# Designing a minibinder against a mixed polar and nonpolar site on RecR

A surface that mixes exposed hydrocarbon with charges of both signs poses a difficult chemical problem, because a binder must cover the nonpolar groups without stranding the polar ones away from water. The site considered here, on recombination protein RecR from an unclassified Spiroplasma, was of this kind. Leucine, isoleucine, valine, proline and tyrosine lay among arginine, lysine, glutamate and asparagine, mostly on helices.

The target sequence was: MIEDIILKLKGINGISTKTAEKILFDLISNDKLDDLTEVIAMINSDLSLCDKCFFVRENKKCIFCDANDRNNSKLCVVATIADGFRISKSKYDGLIHVLGGEIDLRKNILPDSLDFNSLISRVNNFKEVILAFNYTIEGEVTSNYIIKRLSTKKIKVTKLAKGMPVGNVLDYVDETTLNDAFKNRK

The starting design, a minibinder of 67 residues, was: SRLEELAEILERAVEQAENNGPPEDLEKVFFVADLLGIDKEEVLDFFGSLDENLKEIAEEVAEEIEQ

Here is the predicted structure of the unmutated complex.
């Protein structure tokens, strides 16, 4: 019983065995099940995916695609919603596109496993595409694939500047570092 | 380095090939290497360092891709 619940919790990306145990026993010991139930209900009622950029909508409104005050000539492409959320806290004033992953041979994620077609068809509306993938072999492969797919288009493609060696975009712990990466992009 | 990272990916592809895996895994390796700017000769030399028969198989896959 307890092991089965822990296994189900570990099915959520980023949850280790130790973390799953802590979550389960805290929920029981401190009577927090009603709080978790409310969180799930809020997610189901208030959050959804944007059908244009695949970021999250809050109450059916995407802070990027439905904004009136953003620069719609720039498109920043990221691997995950979490990456997009980090960018939303920066000074970046353009739109975004959430790809949903990176090309990764070890996980058998190839170009046909990702929705590159939605991205390629969307870029025609922009003057610049900014690639903000992880500083990893997977992020580099994904970035270079997009550059190759866009090579026949008249569009400026840049990559975020990496500071000192940083593993991924989520490692930008403050707004200033992320703002500098956009400012120094090439 | 990139060659060391690619070597890890190549080792997995070799393991799959030795388990009667399809040549498609070798094609995926060359696809990734090309996107990383890694020369085909570097990939072939790596396979040769493991097993000369693997190098010959990889050479055939590389020629097929260049078609």
């Amino acid at each position: 019983m307890i092991e089965d619940i822990i296994l189900k919790l570990k099915g959520i990306n980023g949850i280790s065995t130790k973390t799953a145990e802590k979550i389960l026993f805290d929920l029981i010991s401190n009577d927090k099940l009603d709080d978790l139930t409310e969180v799930i209900a809020m997610i189901n009622s208030d959050l959804s995916l944007c059908d244009k950029c695949f970021f999250v909508r809050e109450n059916k409104k995407c802070i990027f695609c439905d904004a009136n005050d953003r620069n719609n000539s720039k498109l920043c492409v990221v691997a995950t919603i979490a990456d997009g959320f980090r960018i939303s806290k920066s000074k970046y004033d353009g739109l975004i596109h959430v790809l949903g992953g990176e090309i990764d041979l070890r996980k058998n994620i190839l170009p046909d496993s990702l929705d590159f077609n939605s991205l390629i068809s969307r870029v025609n509306n922009f003057k610049e595409v900014i690639l903000a993938f992880n500083y990893t072999i997977e992020g580099e492969v994904t970035s270079n694939y997009i550059i190759k797919r866009l090579s026949t288009k008249k569009i400026k493609v840049t990559k975020l500047a990496k500071g000192m060696p940083v593993g991924n975009v989520l490692d930008y712990v403050d707004e200033t570092t992320l703002n500098d990466a956009f400012k120094n992009r090439k | 380095s990139r060659l060391e990272e690619l070597a890890e990916i190549l080792e997995r592809a070799v393991e799959q090939a030795e388990n009667n895996g399809p040549p498609e895994d070798l094609e995926k390796v060359f696809f990734v290497a090309d996107l990383l700017g890694i020369d085909k000769e570097e990939v072939l030399d790596f396979f040769g360092s493991l097993d000369e028969n693997l190098k010959e198989i990889a050479e055939e896959v590389a020629e097929e891709i260049e078609q």

All structures and outcomes described here were computational predictions, and none was tested by experiment. Each mutant was made from the best design so far and compared with it. Mutations were confined to the binder, and every residue numbered above 100 belonged to the target.

## Helices 1 and 2 of the binder

The first mutant combined V29T and F31Y in helix 2. Neither original residue had assignable contacts, since the starting design could not be placed reliably on RecR. What followed for predicted binding was an impairment, and the starting design was retained. Both mutations added a hydroxyl group to a nonpolar position, but the mutant also lacked a dependable placement, leaving no structural explanation.

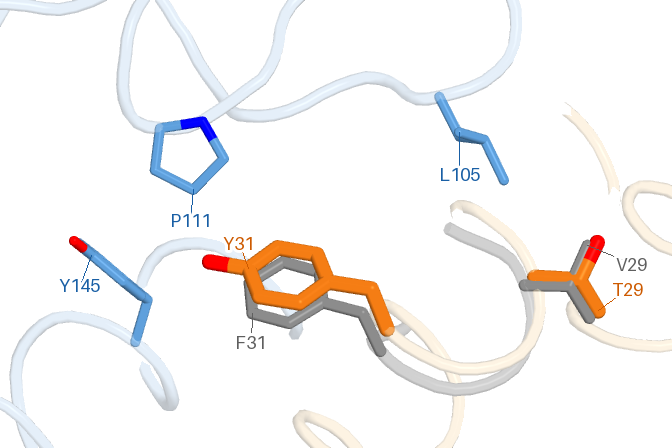
Binder mutations F31Y and V29T near target L105, P111 and Y145, with old side chains in gray, new ones in orange and target residues in blue. Each close-up shows one of several predicted models, with close polar atoms joined by dashes; a bond that most other predictions lack is treated as absent in the text.

R2F in helix 1, E18S in a loop and D25V in helix 2 each removed a charge from the same unplaced design. Following these mutations, the binder was predicted to bind more tightly, and all three were carried forward. It now adopted a defined position, with F2 against target I137 and E140, while S18 and V25 made no lasting contact. The phenyl ring plausibly covered the isoleucine and the glutamate's methylene groups better than arginine could, although its contribution was not isolated.

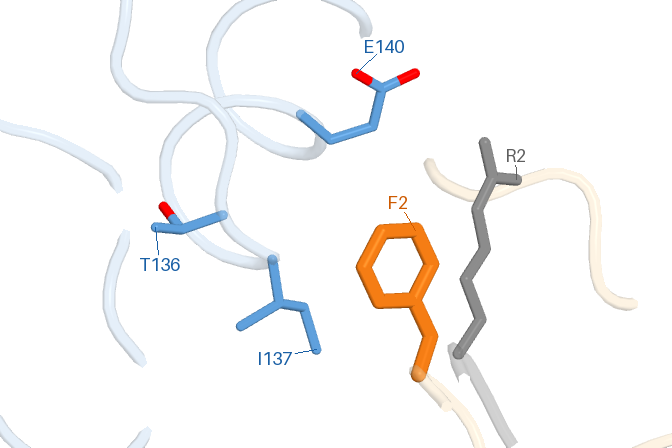
Binder mutation R2F beside target T136, I137 and E140.

F31P and L35F altered helix 2, where F31 had rested on target P111 and Y145, and L35 had met V141 and Y145 while forming a backbone hydrogen bond to N144. The predicted result for binding was a large loss, and the pair was discarded. The binder could no longer be positioned with confidence. Proline removed an aromatic surface and probably distorted the helix, and phenylalanine may have crowded the space that leucine had occupied.

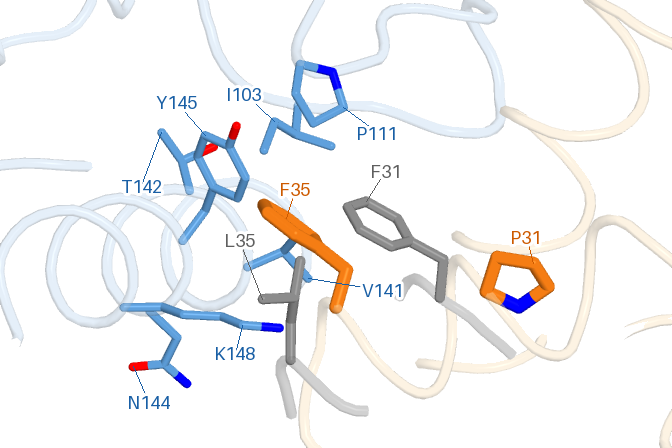
Binder mutations L35F and F31P, laid onto the earlier design's pose, with target P111, V141, N144 and Y145 among the surrounding residues.

E8W and K28F replaced charged residues with aromatic ones. In helix 1, E8 had formed a salt bridge with target R106; in helix 2, K28 had hydrogen bonded to target N108 and lain against L110. Modelled target engagement was greatly reduced relative to the best design so far, and neither mutation was kept. No reliable complex emerged. The rings could not reproduce the carboxylate or the flexible amine, which suggested that polar partners mattered at one or both positions.

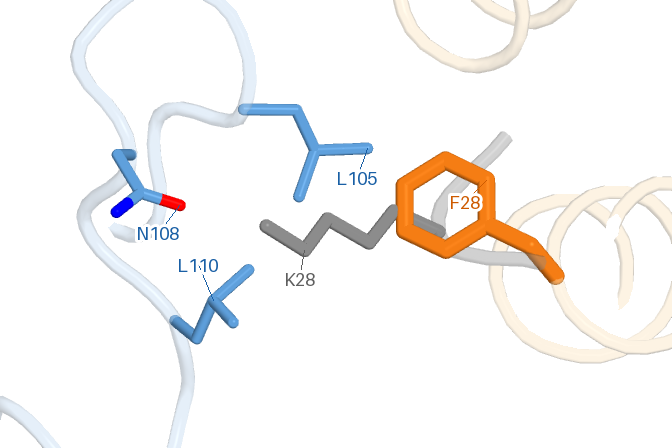
Binder mutation K28F beside target L105, N108 and L110.

## Target R106 and the neighboring nonpolar surface

R12E reversed a charge in helix 1, where R12 had sat close to the likewise positive target R106. It came with N20D, at a loop position without a steady partner. This form was predicted to perform better than the best design so far and replaced it. E12 formed a salt bridge with R106, and D20 grazed target N108. Binder E5 lost both its own bridge to R106 and its proximity to the negative target E138. Turning repulsion into attraction was a likely benefit, though it could not be separated from the other changes.

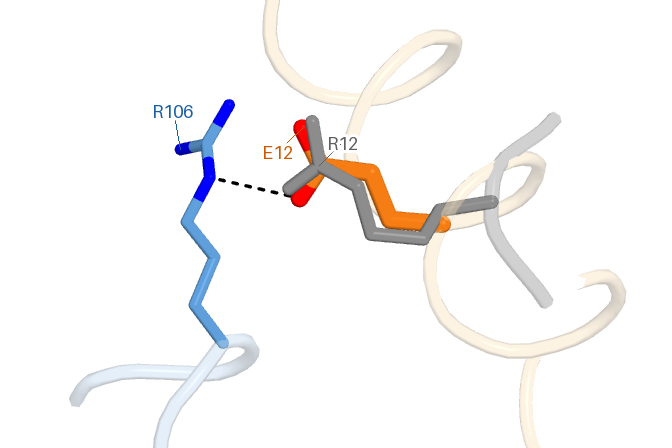
Binder mutation R12E beside target R106.

The binder was next changed by L6F in helix 1 and F31W and L36V in helix 2. On the target, L6 had touched I137, F31 had touched P111 and Y145, and L36 had spanned I137, E140 and V141. A severe impairment of predicted binding followed, and the mutant was set aside. F6 kept its contact, W31 additionally reached target I103, and binder F2 and E5 gained contacts around target T136. However, V36 lost I137, binder V32 lost V141, and binder L35 lost V141 and Y145. Larger rings combined with a shorter residue 36 may have unseated helix 2.

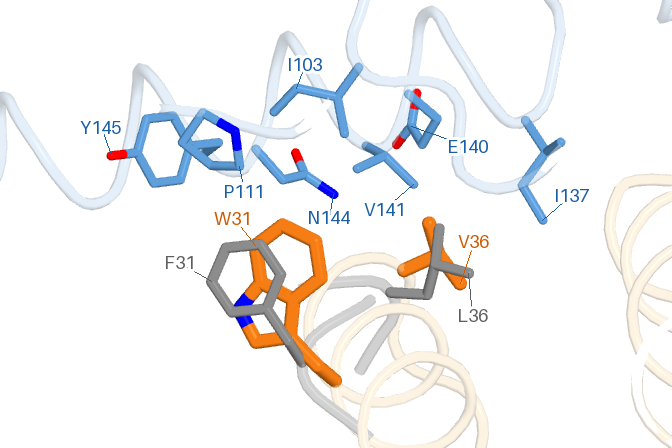
Binder mutations L36V and F31W with target I103, P111, I137, E140, V141, N144 and Y145.

L6I, I9E and E12D all fell in helix 1, where L6 had contacted target I137, I9 had covered L105 and R106, and E12 had paired with R106. With these mutations, the binder was expected to bind less tightly, so none was retained. I6 only brushed L105 and R106, E9 scarcely met R106, and D12 had no stable partner. Binder E8 also lost its salt bridge, and E5 again approached target E138. An extra acid near the arginine apparently could not make up for lost nonpolar contact and shorter reach.

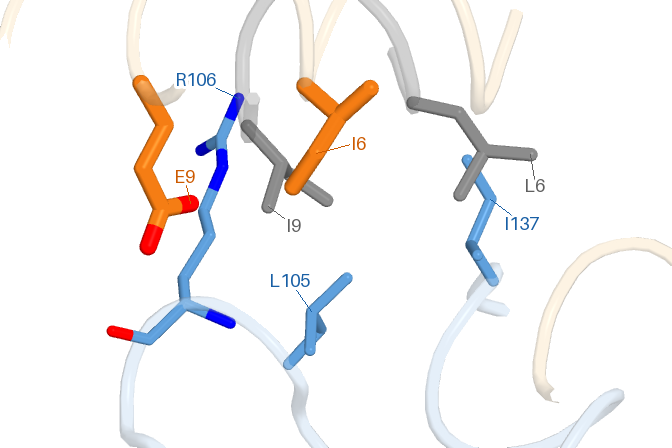
Binder mutations L6I and I9E near target L105, R106 and I137.

V32A shortened a helix 2 residue that had touched target L105 and V141, while I65L altered helix 4 outside the interface. The computed verdict on binding was a gain, and both mutations were adopted. A32 kept only the L105 contact, and L65 did not engage the target. Alanine favors helices more than valine does and may have let helix 2 settle more comfortably, but the contacts alone did not explain the gain.

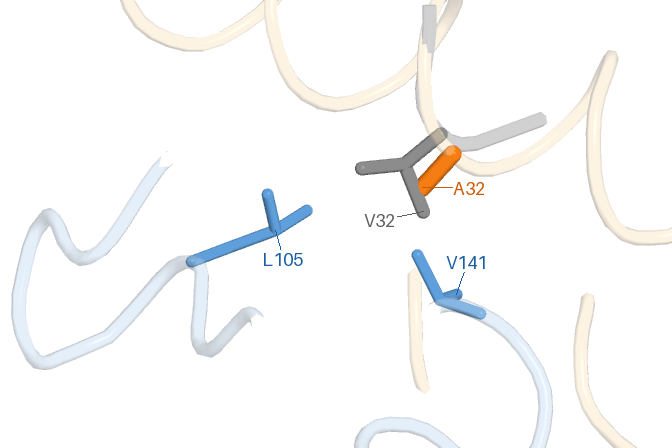
Binder mutation V32A beside target L105 and V141.

D20A changed a loop residue that by then had no persistent contact, and K28W replaced the lysine that lay along target L105 and L110 and hydrogen bonded to N108. Predicted engagement was reduced relative to the best design so far, which stayed in place. A20 made no contact. W28 still covered both leucines, but the hydrogen bond disappeared, as did the contact between binder A32 and L105. Lysine probably suited this spot because it offered both a slender hydrocarbon chain and a polar tip.

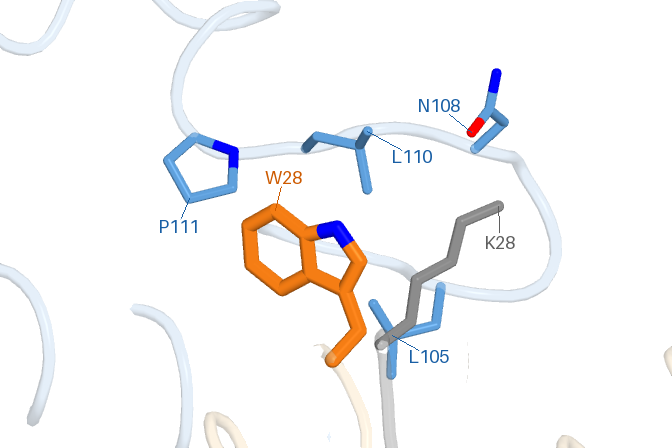
Binder mutation K28W among target L105, N108, L110 and P111.

## The periphery and the edge at target I137

D39T, in a loop, and K55Y, in helix 4, removed charges at positions with no regular target contact. Against RecR, this form was predicted to outperform the best design so far, and both mutations were carried forward. Neither new residue engaged the target, so the contacts offered no explanation; an effect on the binder's own fold was possible.

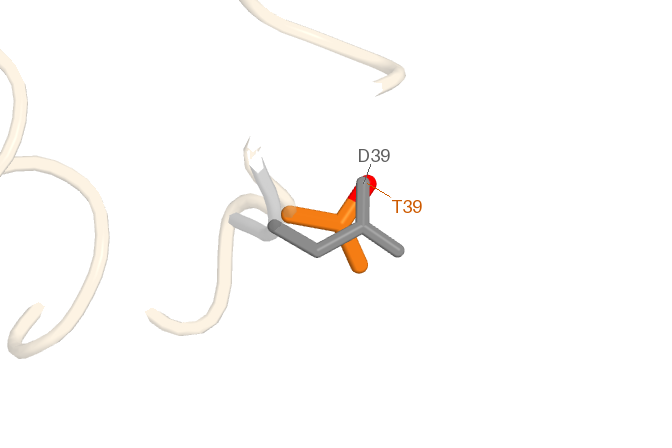
Binder mutation D39T, with no target residue near enough to be drawn.

F2Y added a hydroxyl to the ring resting on target I137 and E140, and E59K reversed a charge in helix 4, away from the interface. The consequence for modelled binding was an enhancement, and this mutant became the best design so far. Y2 kept the same partners, and K59 had none. Tyrosine may have suited a partly polar edge, but no new hydrogen bond to the target appeared, and either mutation could have been responsible.

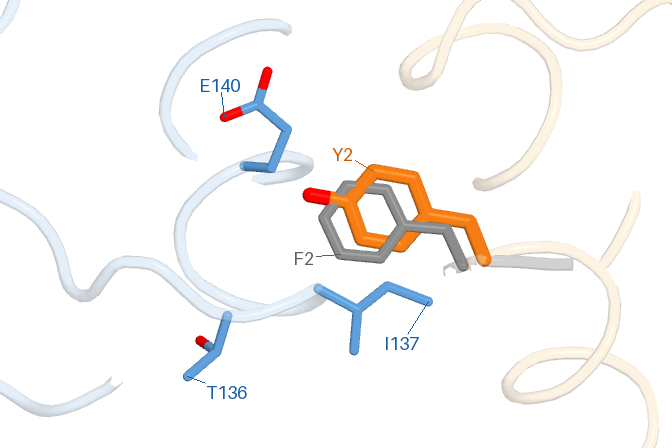
Binder mutation F2Y beside target T136, I137 and E140.

Y2F removed that hydroxyl from the ring on I137 and E140, together with N53D and E60P at noncontacting positions in helix 4. Following these mutations, the binder was predicted to bind about as tightly as the best design so far, which was retained. F2 held the same contacts and D53 and P60 made none, although binder L35 lost target V141. The hydroxyl therefore seemed dispensable, unless the other mutations had compensated for it.

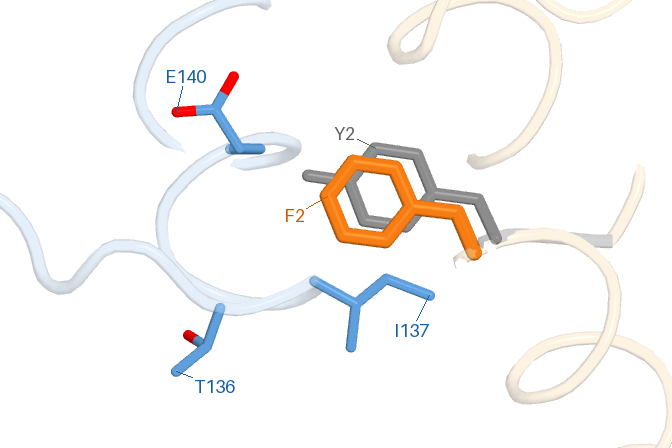
Binder mutation Y2F beside target T136, I137 and E140.

## The contact face and its supporting scaffold

E12Y replaced a salt bridge partner of target R106, and F31V replaced the ring lying on target P111 and Y145. The prediction for binding was a large loss, and the mutant was dropped. Its position on RecR was uncertain. Tyrosine lacked the charge to pair with arginine, and valine was probably too short to cover the proline and tyrosine, so both helices may have lost their hold.

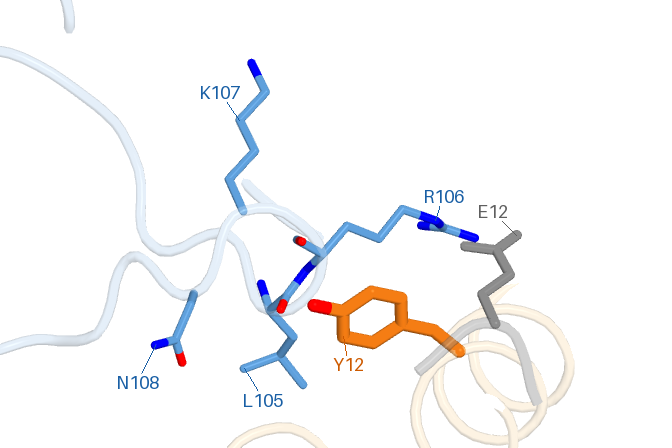
Binder mutation E12Y, laid onto the earlier design's pose, near target L105, R106, K107 and N108.

Y2F, at the contact with target I137 and E140, was then paired with G21E, at a loop position without a target partner. Computed engagement was reduced relative to the best design so far, and the pair was not kept. F2 preserved its contacts, E21 made none, and binder L35 again lost V141. Because the earlier Y2F mutant had shown the same interface changes without a penalty, the loop may have needed the flexibility of glycine.

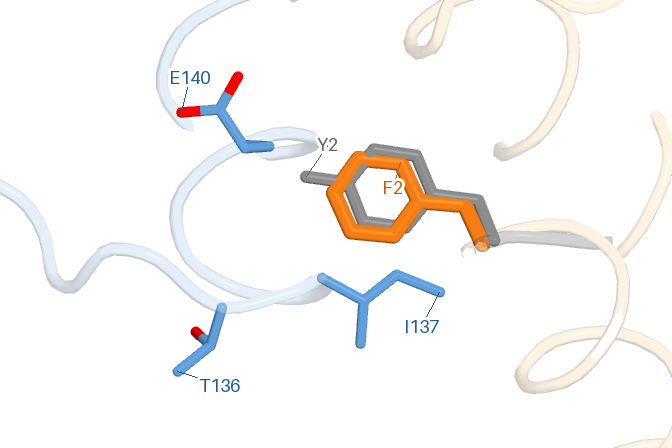
Binder mutation Y2F with target T136, I137 and E140.

E12D shortened the acid paired with target R106. L35K placed a charge where leucine had nestled against target V141, N144 and Y145, with a backbone hydrogen bond to N144. This form was predicted to perform far worse than the best design so far and was rejected. No trustworthy binding geometry remained. Burying an amine on a largely nonpolar patch was probably costly, and aspartate at position 12 had already failed to hold R106 in another mutant.

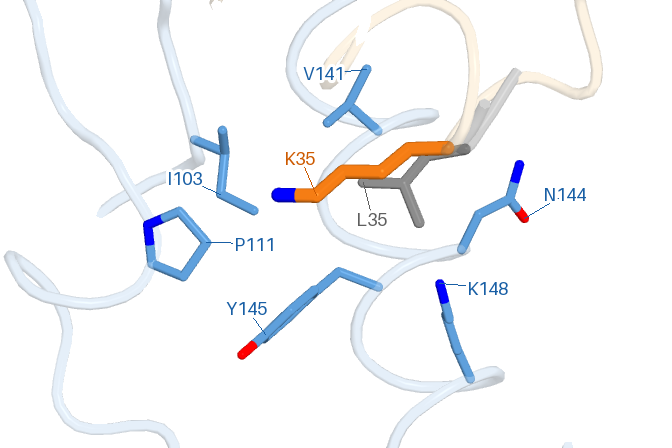
Binder mutation L35K, laid onto the earlier design's pose, among target I103, P111, V141, N144, Y145 and K148.

The binder was also changed by Y2I and K28R. Y2 had covered target I137 and E140, while K28 had contacted L105 and L110 and hydrogen bonded to N108. What followed was a large impairment of predicted binding, and neither mutation was adopted. R28 reproduced the lysine's contacts, whereas I2 only skimmed I137. Loss of the aromatic ring was thus the likelier cause, though a cost from arginine could not be excluded.

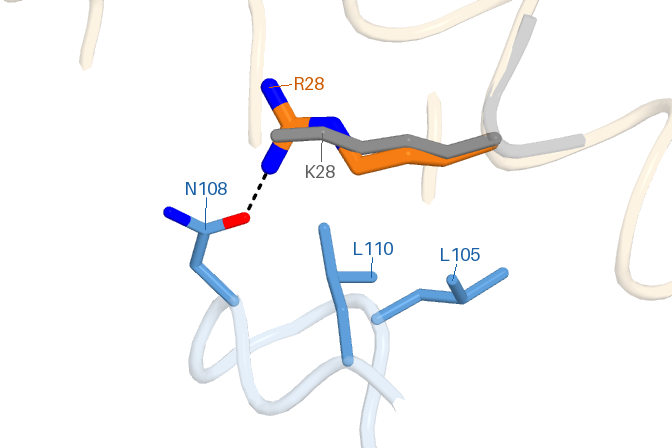
Binder mutation K28R beside target L105, N108 and L110.

Y2F, L26F and F31W altered, respectively, the ring on target I137 and E140, a noncontacting leucine in helix 2, and the ring on target P111 and Y145. With these mutations, the binder was expected to bind much less tightly, and they were discarded. F2 added target T136, W31 added I103 and V141, and F26 stayed off the target. Meanwhile, binder K28 and A32 lost L105, and binder D34 lost its salt bridge with target K148. Both F31W mutants thus gained contacts at the tryptophan while its neighbors lost theirs, suggesting excess bulk, although neither isolated the mutation.

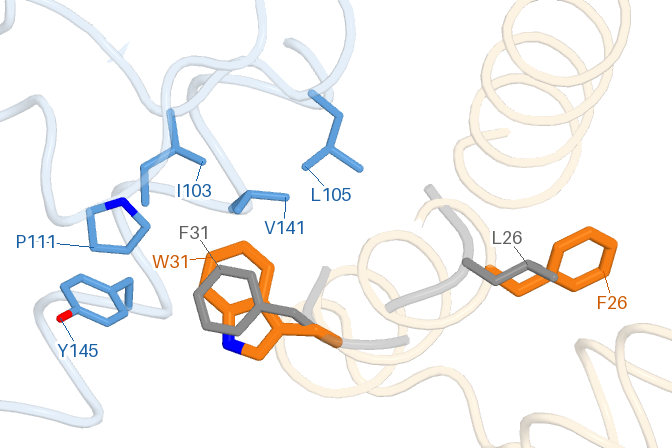
Binder mutations F31W and L26F with target I103, L105, P111, V141 and Y145.

A13G in helix 1, L26W in helix 2 and E66L in helix 4 all replaced residues without sustained target contact. The computed result for binding was a large loss, leaving the best design so far unchanged. The new residues did not engage RecR either, so the contacts gave no reason. Glycine may have weakened helix 1, or tryptophan may have disturbed the binder's internal packing.

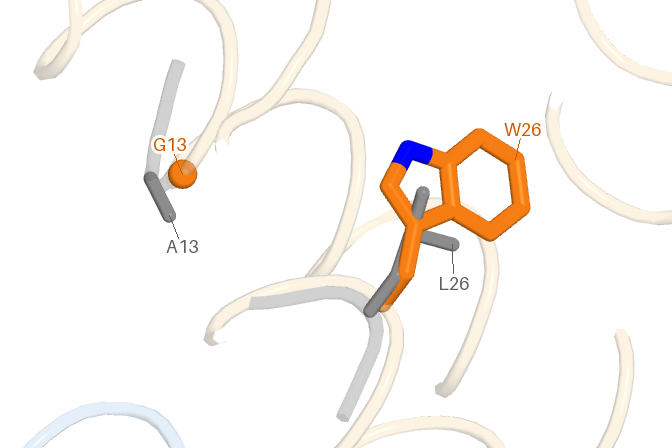
Binder mutations A13G and L26W, with no target residue close enough to be shown.

## The interface as a whole

The best design overall carried R2Y (by way of R2F), R12E, E18S, N20D, D25V, V32A, D39T, K55Y, E59K and I65L. It was predicted to bind far better than the starting design, through a confidently modelled interface.

Its sequence was: SYLEELAEILEEAVEQASNDGPPEVLEKVFFAADLLGITKEEVLDFFGSLDENLYEIAKEVAEELEQ

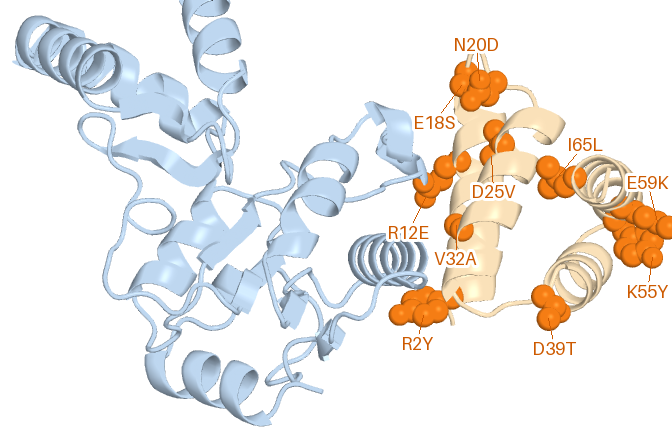
The whole final complex, with the target in pale blue, the binder in pale orange and side chains that differ from the start as orange spheres.

On binder helix 1, the predictions favored tyrosine or phenylalanine at position 2, against target I137 and E140, with E5 and L6 also touching I137. They favored a nonpolar I9 over target L105 and R106, flanked by glutamates at positions 8 and 12 that were long enough to pair with the arginine.

On helix 2, they favored lysine at position 28, lying along target L105 and L110 and bonding to N108, phenylalanine at 31 on P111 and Y145, and a small residue at 32 beside L105. Leucines at 35 and 36 together covered target I137, E140, V141, N144 and Y145, while binder D34 paired with K148.

Because mutations were always made in groups, these preferences remained inferences. The predictions disfavored mutants that lost the ring at position 2 or 31, placed tryptophan at 31 or a ring at 8, 12, 28 or 35, put a charge at 9 or 35, or shortened residue 12 or 36. Mutants with a bulkier residue 26, or with proline or glycine introduced into the contact helices, also fared poorly. Overall, the modelled site favored closely fitted nonpolar side chains on intact helices, bordered by polar partners for target R106, N108 and K148.